Target, SWR1-complex protein 7: MEYKYNVTLLLLQVVLHRQQELAHQDKTLSQISLLREPVVDTAVLERFSAHRVVRLYAPELCGLRLEELQAVVREVFARGLAGSAEDTPVTLITLANHYYRLRVQELELQELPKLKELMESAAGLRT

Starting binder, a 125-residue nanobody (VHH): AVQLQASGGGFVQPGGSLRLSCAASGFTKLIGAMGWFRQAPGKEREFVSAIRRSSGSTYYADSVKGRFTISRDNSKNTVYLQMNSLRAEDTATYYCAAKAPLLGNSLRTGDFGYWGQGTQVTVSS

The site was largely helical. It combined the target's N-terminal segment, Met1 to Thr8, with a stretch in which nonpolar Leu61, Leu64, Ala71, Val72 and Val76 lay among charged Glu67, Glu68, Glu75 and Arg79. Numbering is sequential along each chain and follows no antibody scheme.

No experimental data stand behind these structures or binding outcomes; all are predictions. Each step made substitutions in the working design, the best binder up to that point, and was compared with it. The starting nanobody could not be placed on the target with confidence.

Under Ala100→Phe + Gly113→Ala, both in CDR3, the interface was predicted to become weaker. Each substitution added bulk to the loop, but neither parent nor variant had a reliable pose, so contacts could not explain the decline. The pair was dropped.

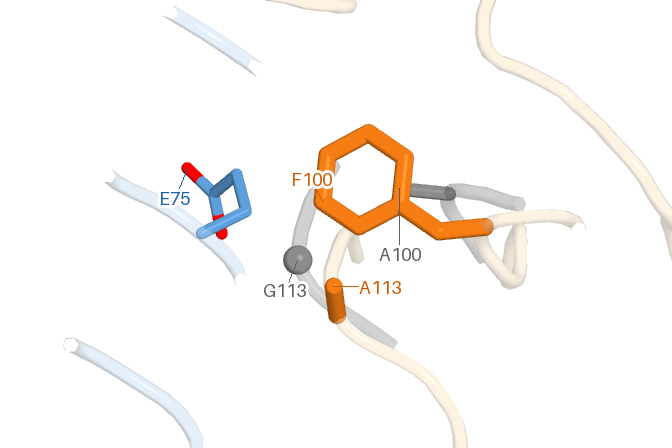
Ala100→Phe + Gly113→Ala with target Glu75, showing old side chains in gray, new ones in orange and target residues in blue. Only one of the repeated predictions is pictured each time, with dashes for its possible hydrogen bonds; the description keeps to bonds found in a majority of the models.

The Leu102→Glu variant's predicted affinity for the target decreased. A nonpolar CDR3 side chain had become a carboxylate, which is costly to remove from water. That was only a possible cause, since the binding mode remained unresolved, and Leu102 was retained.

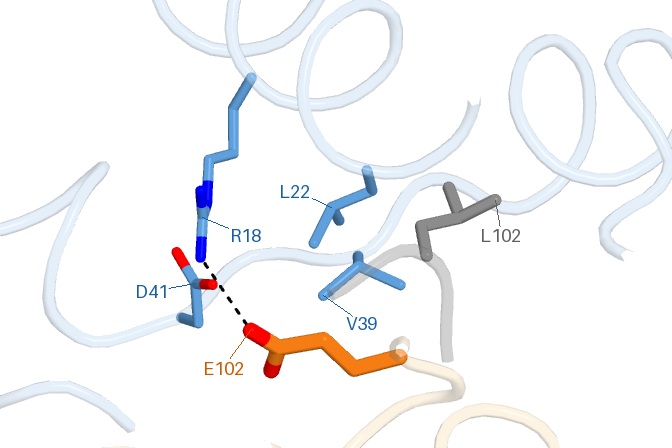
Leu102→Glu with target Arg18, Leu22, Val39 and Asp41, the earlier binder superimposed on the variant's pose.

For the Leu30→Phe + Gly110→Ala variant, binding was expected to be weaker than the working design's. The substitutions enlarged a CDR1 side chain and removed a flexible CDR3 glycine. With no dependable placement before or after, their effects could not be traced, and the starting sequence stood.

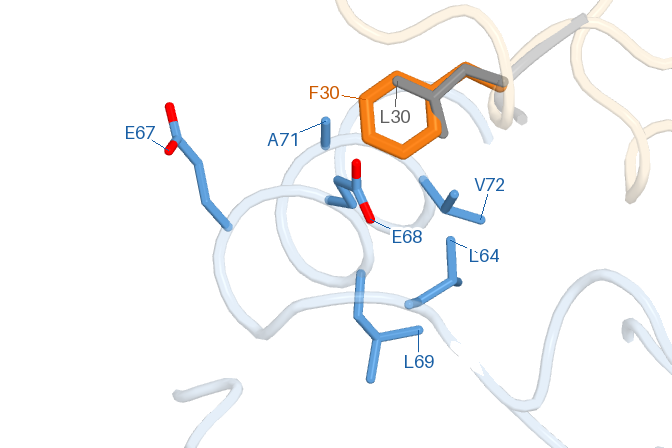
Leu30→Phe with target Leu64, Glu67, Glu68, Leu69, Ala71 and Val72.

The outcome of Pro101→Ile was a large predicted gain in binding. The nanobody now took up a well-defined pose, in which Ile101 of CDR3 packed against target Tyr3, Leu61 and Val72. A branched hydrocarbon probably suited this nonpolar cluster, and removing proline's backbone constraint may also have let the loop settle. The variant became the working design.

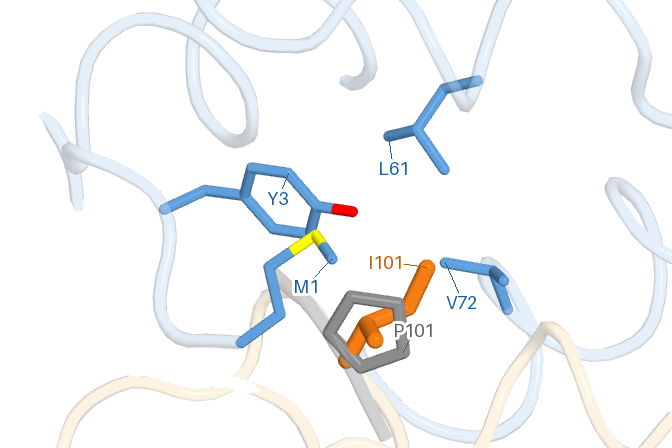
Pro101→Ile with target Met1, Tyr3, Leu61 and Val72.

With Ser54→Thr + Leu103→Tyr, the computed affinity fell sharply. In the working design, Ser54 of CDR2 rested on target Met1, and Leu103 of CDR3 lay against target Glu75, Val76 and Arg79. The variant could not be positioned reliably and was set aside. Tyrosine may have been too large for the space along that helix, although a cost from threonine's extra methyl group could not be excluded.

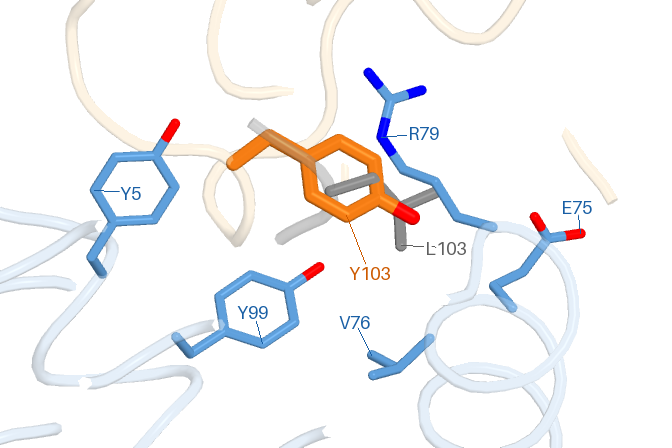
Leu103→Tyr with target Tyr5, Glu75, Val76, Arg79 and Tyr99.

Under Lys29→Arg + Gly32→Ser, both in CDR1, the modelled interface became stronger. Lys29 had hydrogen-bonded to the backbone of target Gly63 and packed against Leu64. Arg29 kept both interactions and added packing and a salt bridge with target Glu68, despite approaching the like charge of target Arg65. Its broad guanidinium group plausibly served the backbone and the carboxylate at once. Ser32, like the glycine before it, only grazed target Glu2.

Elsewhere, binder Asn105 gained packing against target Glu2, and binder Leu103 lost its packing against target Glu75. The contacts pointed toward arginine, but the two substitutions were not tested separately. Both were carried forward.

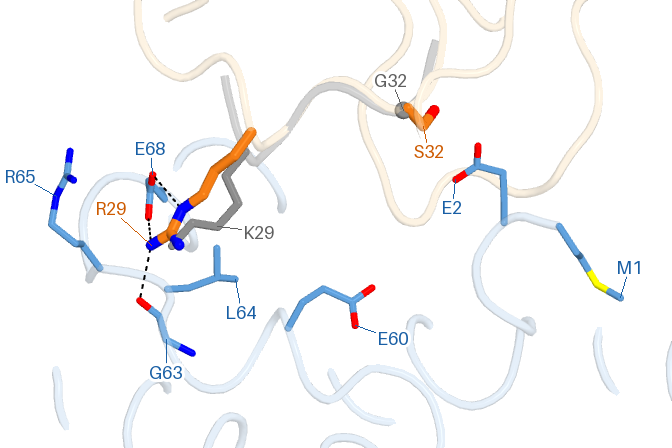
Lys29→Arg + Gly32→Ser with target Glu2, Gly63, Leu64, Arg65 and Glu68.

The Ile101→Leu + Leu102→Phe variant's predicted affinity decreased greatly. Both original residues had contacted target Tyr3, Leu61 and Val72, while Leu102 also packed against Val7 and Thr8 and hydrogen-bonded to Thr8 through its own backbone. The variant had no trustworthy pose and was discarded. Because both replacements were still hydrophobic, the result suggested that this patch selected for shape and size as well.

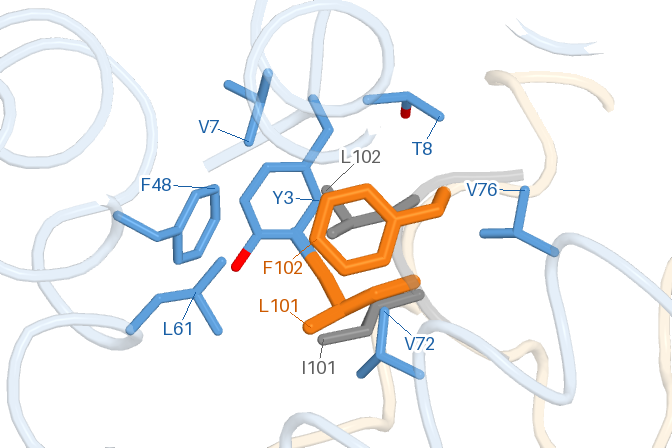
Ile101→Leu + Leu102→Phe with target Tyr3, Val7, Thr8, Phe48, Leu61, Val72 and Val76.

For the Asn105→Pro variant, binding was expected to be on par with the working design's. Asn105 of CDR3 had packed against target Glu2 and hydrogen-bonded to its backbone, whereas proline merely brushed Glu2 and Tyr5. Binder Asp111 meanwhile gained packing against target Arg79. The hydrogen bond was apparently either worth little or compensated for. The working design was unchanged.

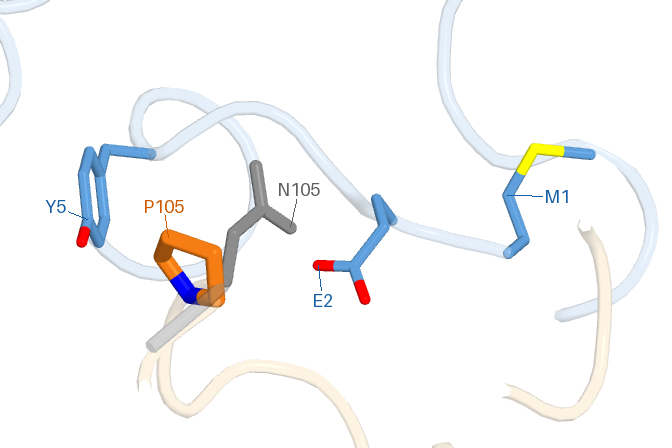
Asn105→Pro with target Met1, Glu2 and Tyr5.

The outcome of Phe27→Gln + Leu103→Tyr was a large predicted loss of binding. Phe27 of CDR1 had lain across target Glu67, Glu68 and Ala71, and Leu103 against target Val76 and Arg79. No reliable pose remained, and the pair was rejected. A second steep loss involving Tyr103 added to the suspicion that the ring fitted poorly, but polar glutamine could also have forfeited useful packing at position 27.

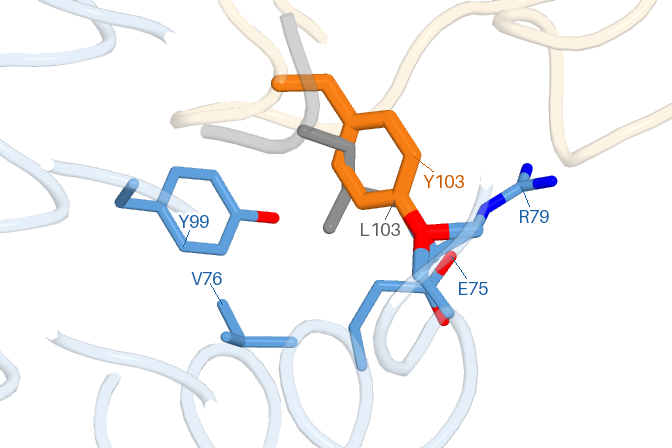
Leu103→Tyr with target Glu75, Val76, Arg79 and Tyr99.

With Leu103→Ile + Asn105→Ser, the computed affinity stayed about where it was. Ile103 kept leucine's contacts with target Val76 and Arg79, added Glu75, and formed a hydrogen bond from its backbone to target Tyr99. Ser105 gave up asparagine's hydrogen bond and packing with target Glu2, making only glancing contact with Glu2 and Tyr5. A gain may have offset a loss, or both changes may have been nearly neutral. The pair was not adopted.

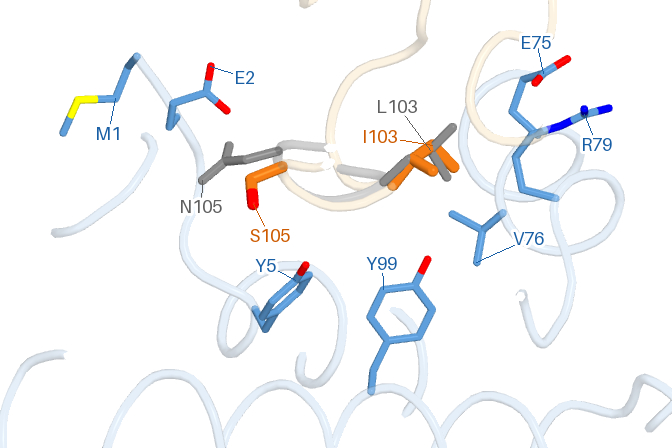
Leu103→Ile + Asn105→Ser with target Glu2, Tyr5, Glu75, Val76, Arg79 and Tyr99.

Under Leu30→Trp + Asp111→Tyr, the interface was predicted to become much weaker. Leu30 had packed against target Glu68 and Val72; tryptophan kept Glu68 but met Ala71 in place of Val72. Neighboring binder Arg29 lost its packing against target Leu64 and Glu68, which suggested that the bulky indole disturbed the seating of CDR1. In CDR3, Tyr111 exchanged aspartate's salt bridge with target Arg79 for packing against Ala82. Either substitution could have contributed, and neither was kept.

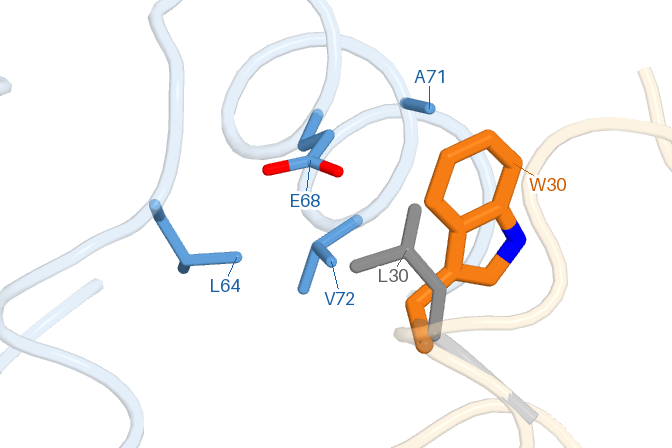
Leu30→Trp with target Leu64, Glu68, Ala71 and Val72.

The Arg29→Phe variant's modelled affinity decreased steeply. Phenylalanine could supply neither the side-chain hydrogen bond to target Gly63 nor the salt bridge with Glu68, and the binder's placement became uncertain. This single substitution implied that nonpolar bulk could not stand in for a long, positively charged hydrogen-bond donor. Arg29 remained.

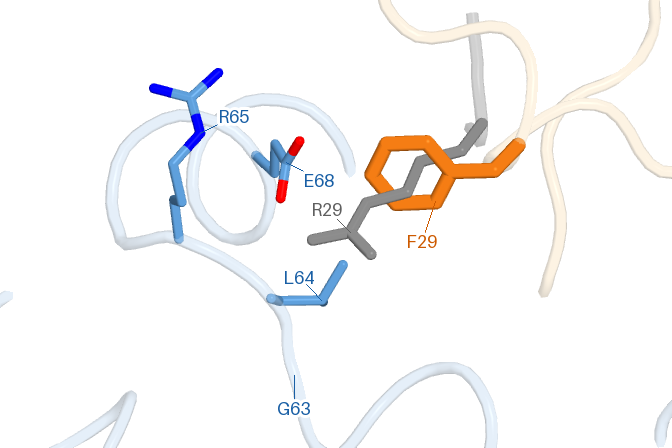
Arg29→Phe with target Gly63, Leu64, Arg65 and Glu68.

For the Arg29→Glu variant, binding was expected to be far weaker than the working design's. Charge reversal might have relieved repulsion from target Arg65, but it also removed the donor to Gly63 and would have set one carboxylate near another at target Glu68. No dependable pose emerged, and arginine was again retained. The target's Gly63 and Glu68 appeared to matter more here than its Arg65.

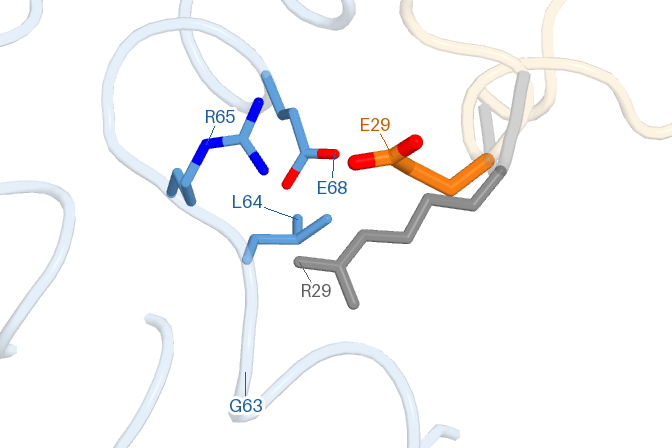
Arg29→Glu with target Gly63, Leu64, Arg65 and Glu68, the variant superimposed on the working design's pose.

The outcome of Leu30→His + Gly104→Ser was a large computed loss of binding. Leu30 had sat against target Glu68 and Val72, while Gly104 of CDR3 only skimmed target Glu2 and Tyr5. The variant could not be placed with confidence and was dropped. A polar imidazole may have matched Val72 poorly, or the loop may have needed glycine's backbone freedom; the step did not distinguish these explanations.

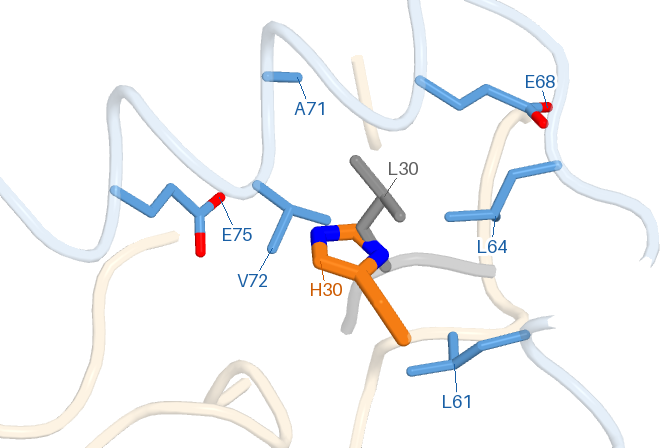
Leu30→His with target Leu61, Leu64, Glu68, Ala71, Val72 and Glu75.

With Leu103→Ile + Asp111→Leu, the predicted affinity rose. Ile103 again added target Glu75 to the contacts with Val76 and Arg79. Leu111 surrendered aspartate's salt bridge with target Arg79 and touched Arg79 and Ala82 only lightly. Elsewhere, binder Arg52 gained packing against target Glu2, and binder Leu102 lost packing against target Thr8.

These contacts did not fully explain the gain. Ile103 had brought no net benefit alongside Ser105, and Leu111 was never tried alone, so the credit belonged to the pair. The salt bridge was evidently dispensable in this setting, and both substitutions were carried forward.

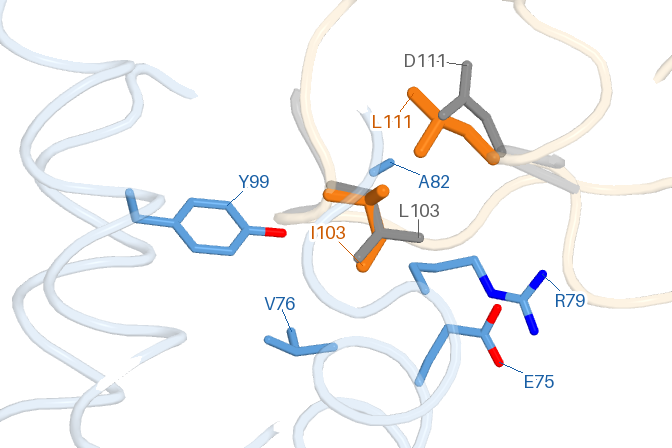
Leu103→Ile + Asp111→Leu with target Glu75, Val76, Arg79, Ala82 and Tyr99.

The best design overall carried Lys29→Arg + Gly32→Ser + Pro101→Ile + Leu103→Ile + Asp111→Leu. It had a confidently modelled interface and was predicted to bind far better than the starting nanobody.

Final binder: AVQLQASGGGFVQPGGSLRLSCAASGFTRLISAMGWFRQAPGKEREFVSAIRRSSGSTYYADSVKGRFTISRDNSKNTVYLQMNSLRAEDTATYYCAAKAILIGNSLRTGLFGYWGQGTQVTVSS

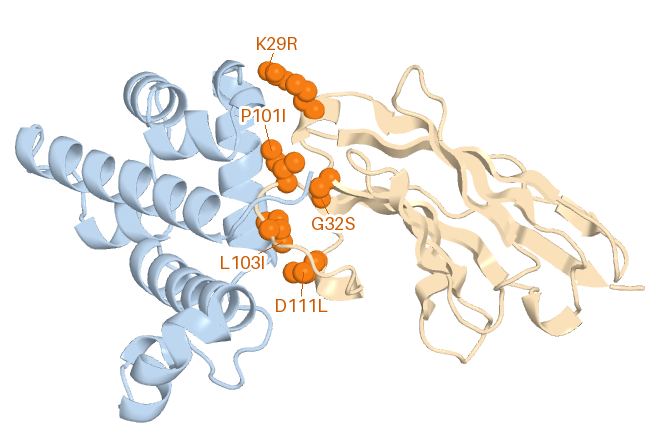
The final complex, with the target in pale blue, the binder in pale orange and side chains that differ from the start as orange spheres.

Taken together, the predictions favored an aliphatic CDR3 core, with binder Ile101 and Leu102 on target Tyr3, Leu61 and Val72, and isoleucine or leucine at 103 against target Val76 and Arg79. In CDR1 they favored a positively charged donor at 29, with arginine reaching both the target's Gly63 backbone and Glu68, flanked by Phe27 and Leu30 packing along the target helix. Binder Arg52 and Ser54 held target Glu2 and Met1, although their importance was not isolated. Binder position 105 tolerated change, and 111 did not require an acid.

The predictions argued against proline at 101, glutamate at 102, and phenylalanine or glutamate at 29. Every variant that put an aromatic ring at 30, 102 or 103 was also predicted to bind more weakly. Each of those carried a second substitution, so the evidence was less direct, but medium-sized, branched aliphatic side chains were the better-supported choice at all three positions.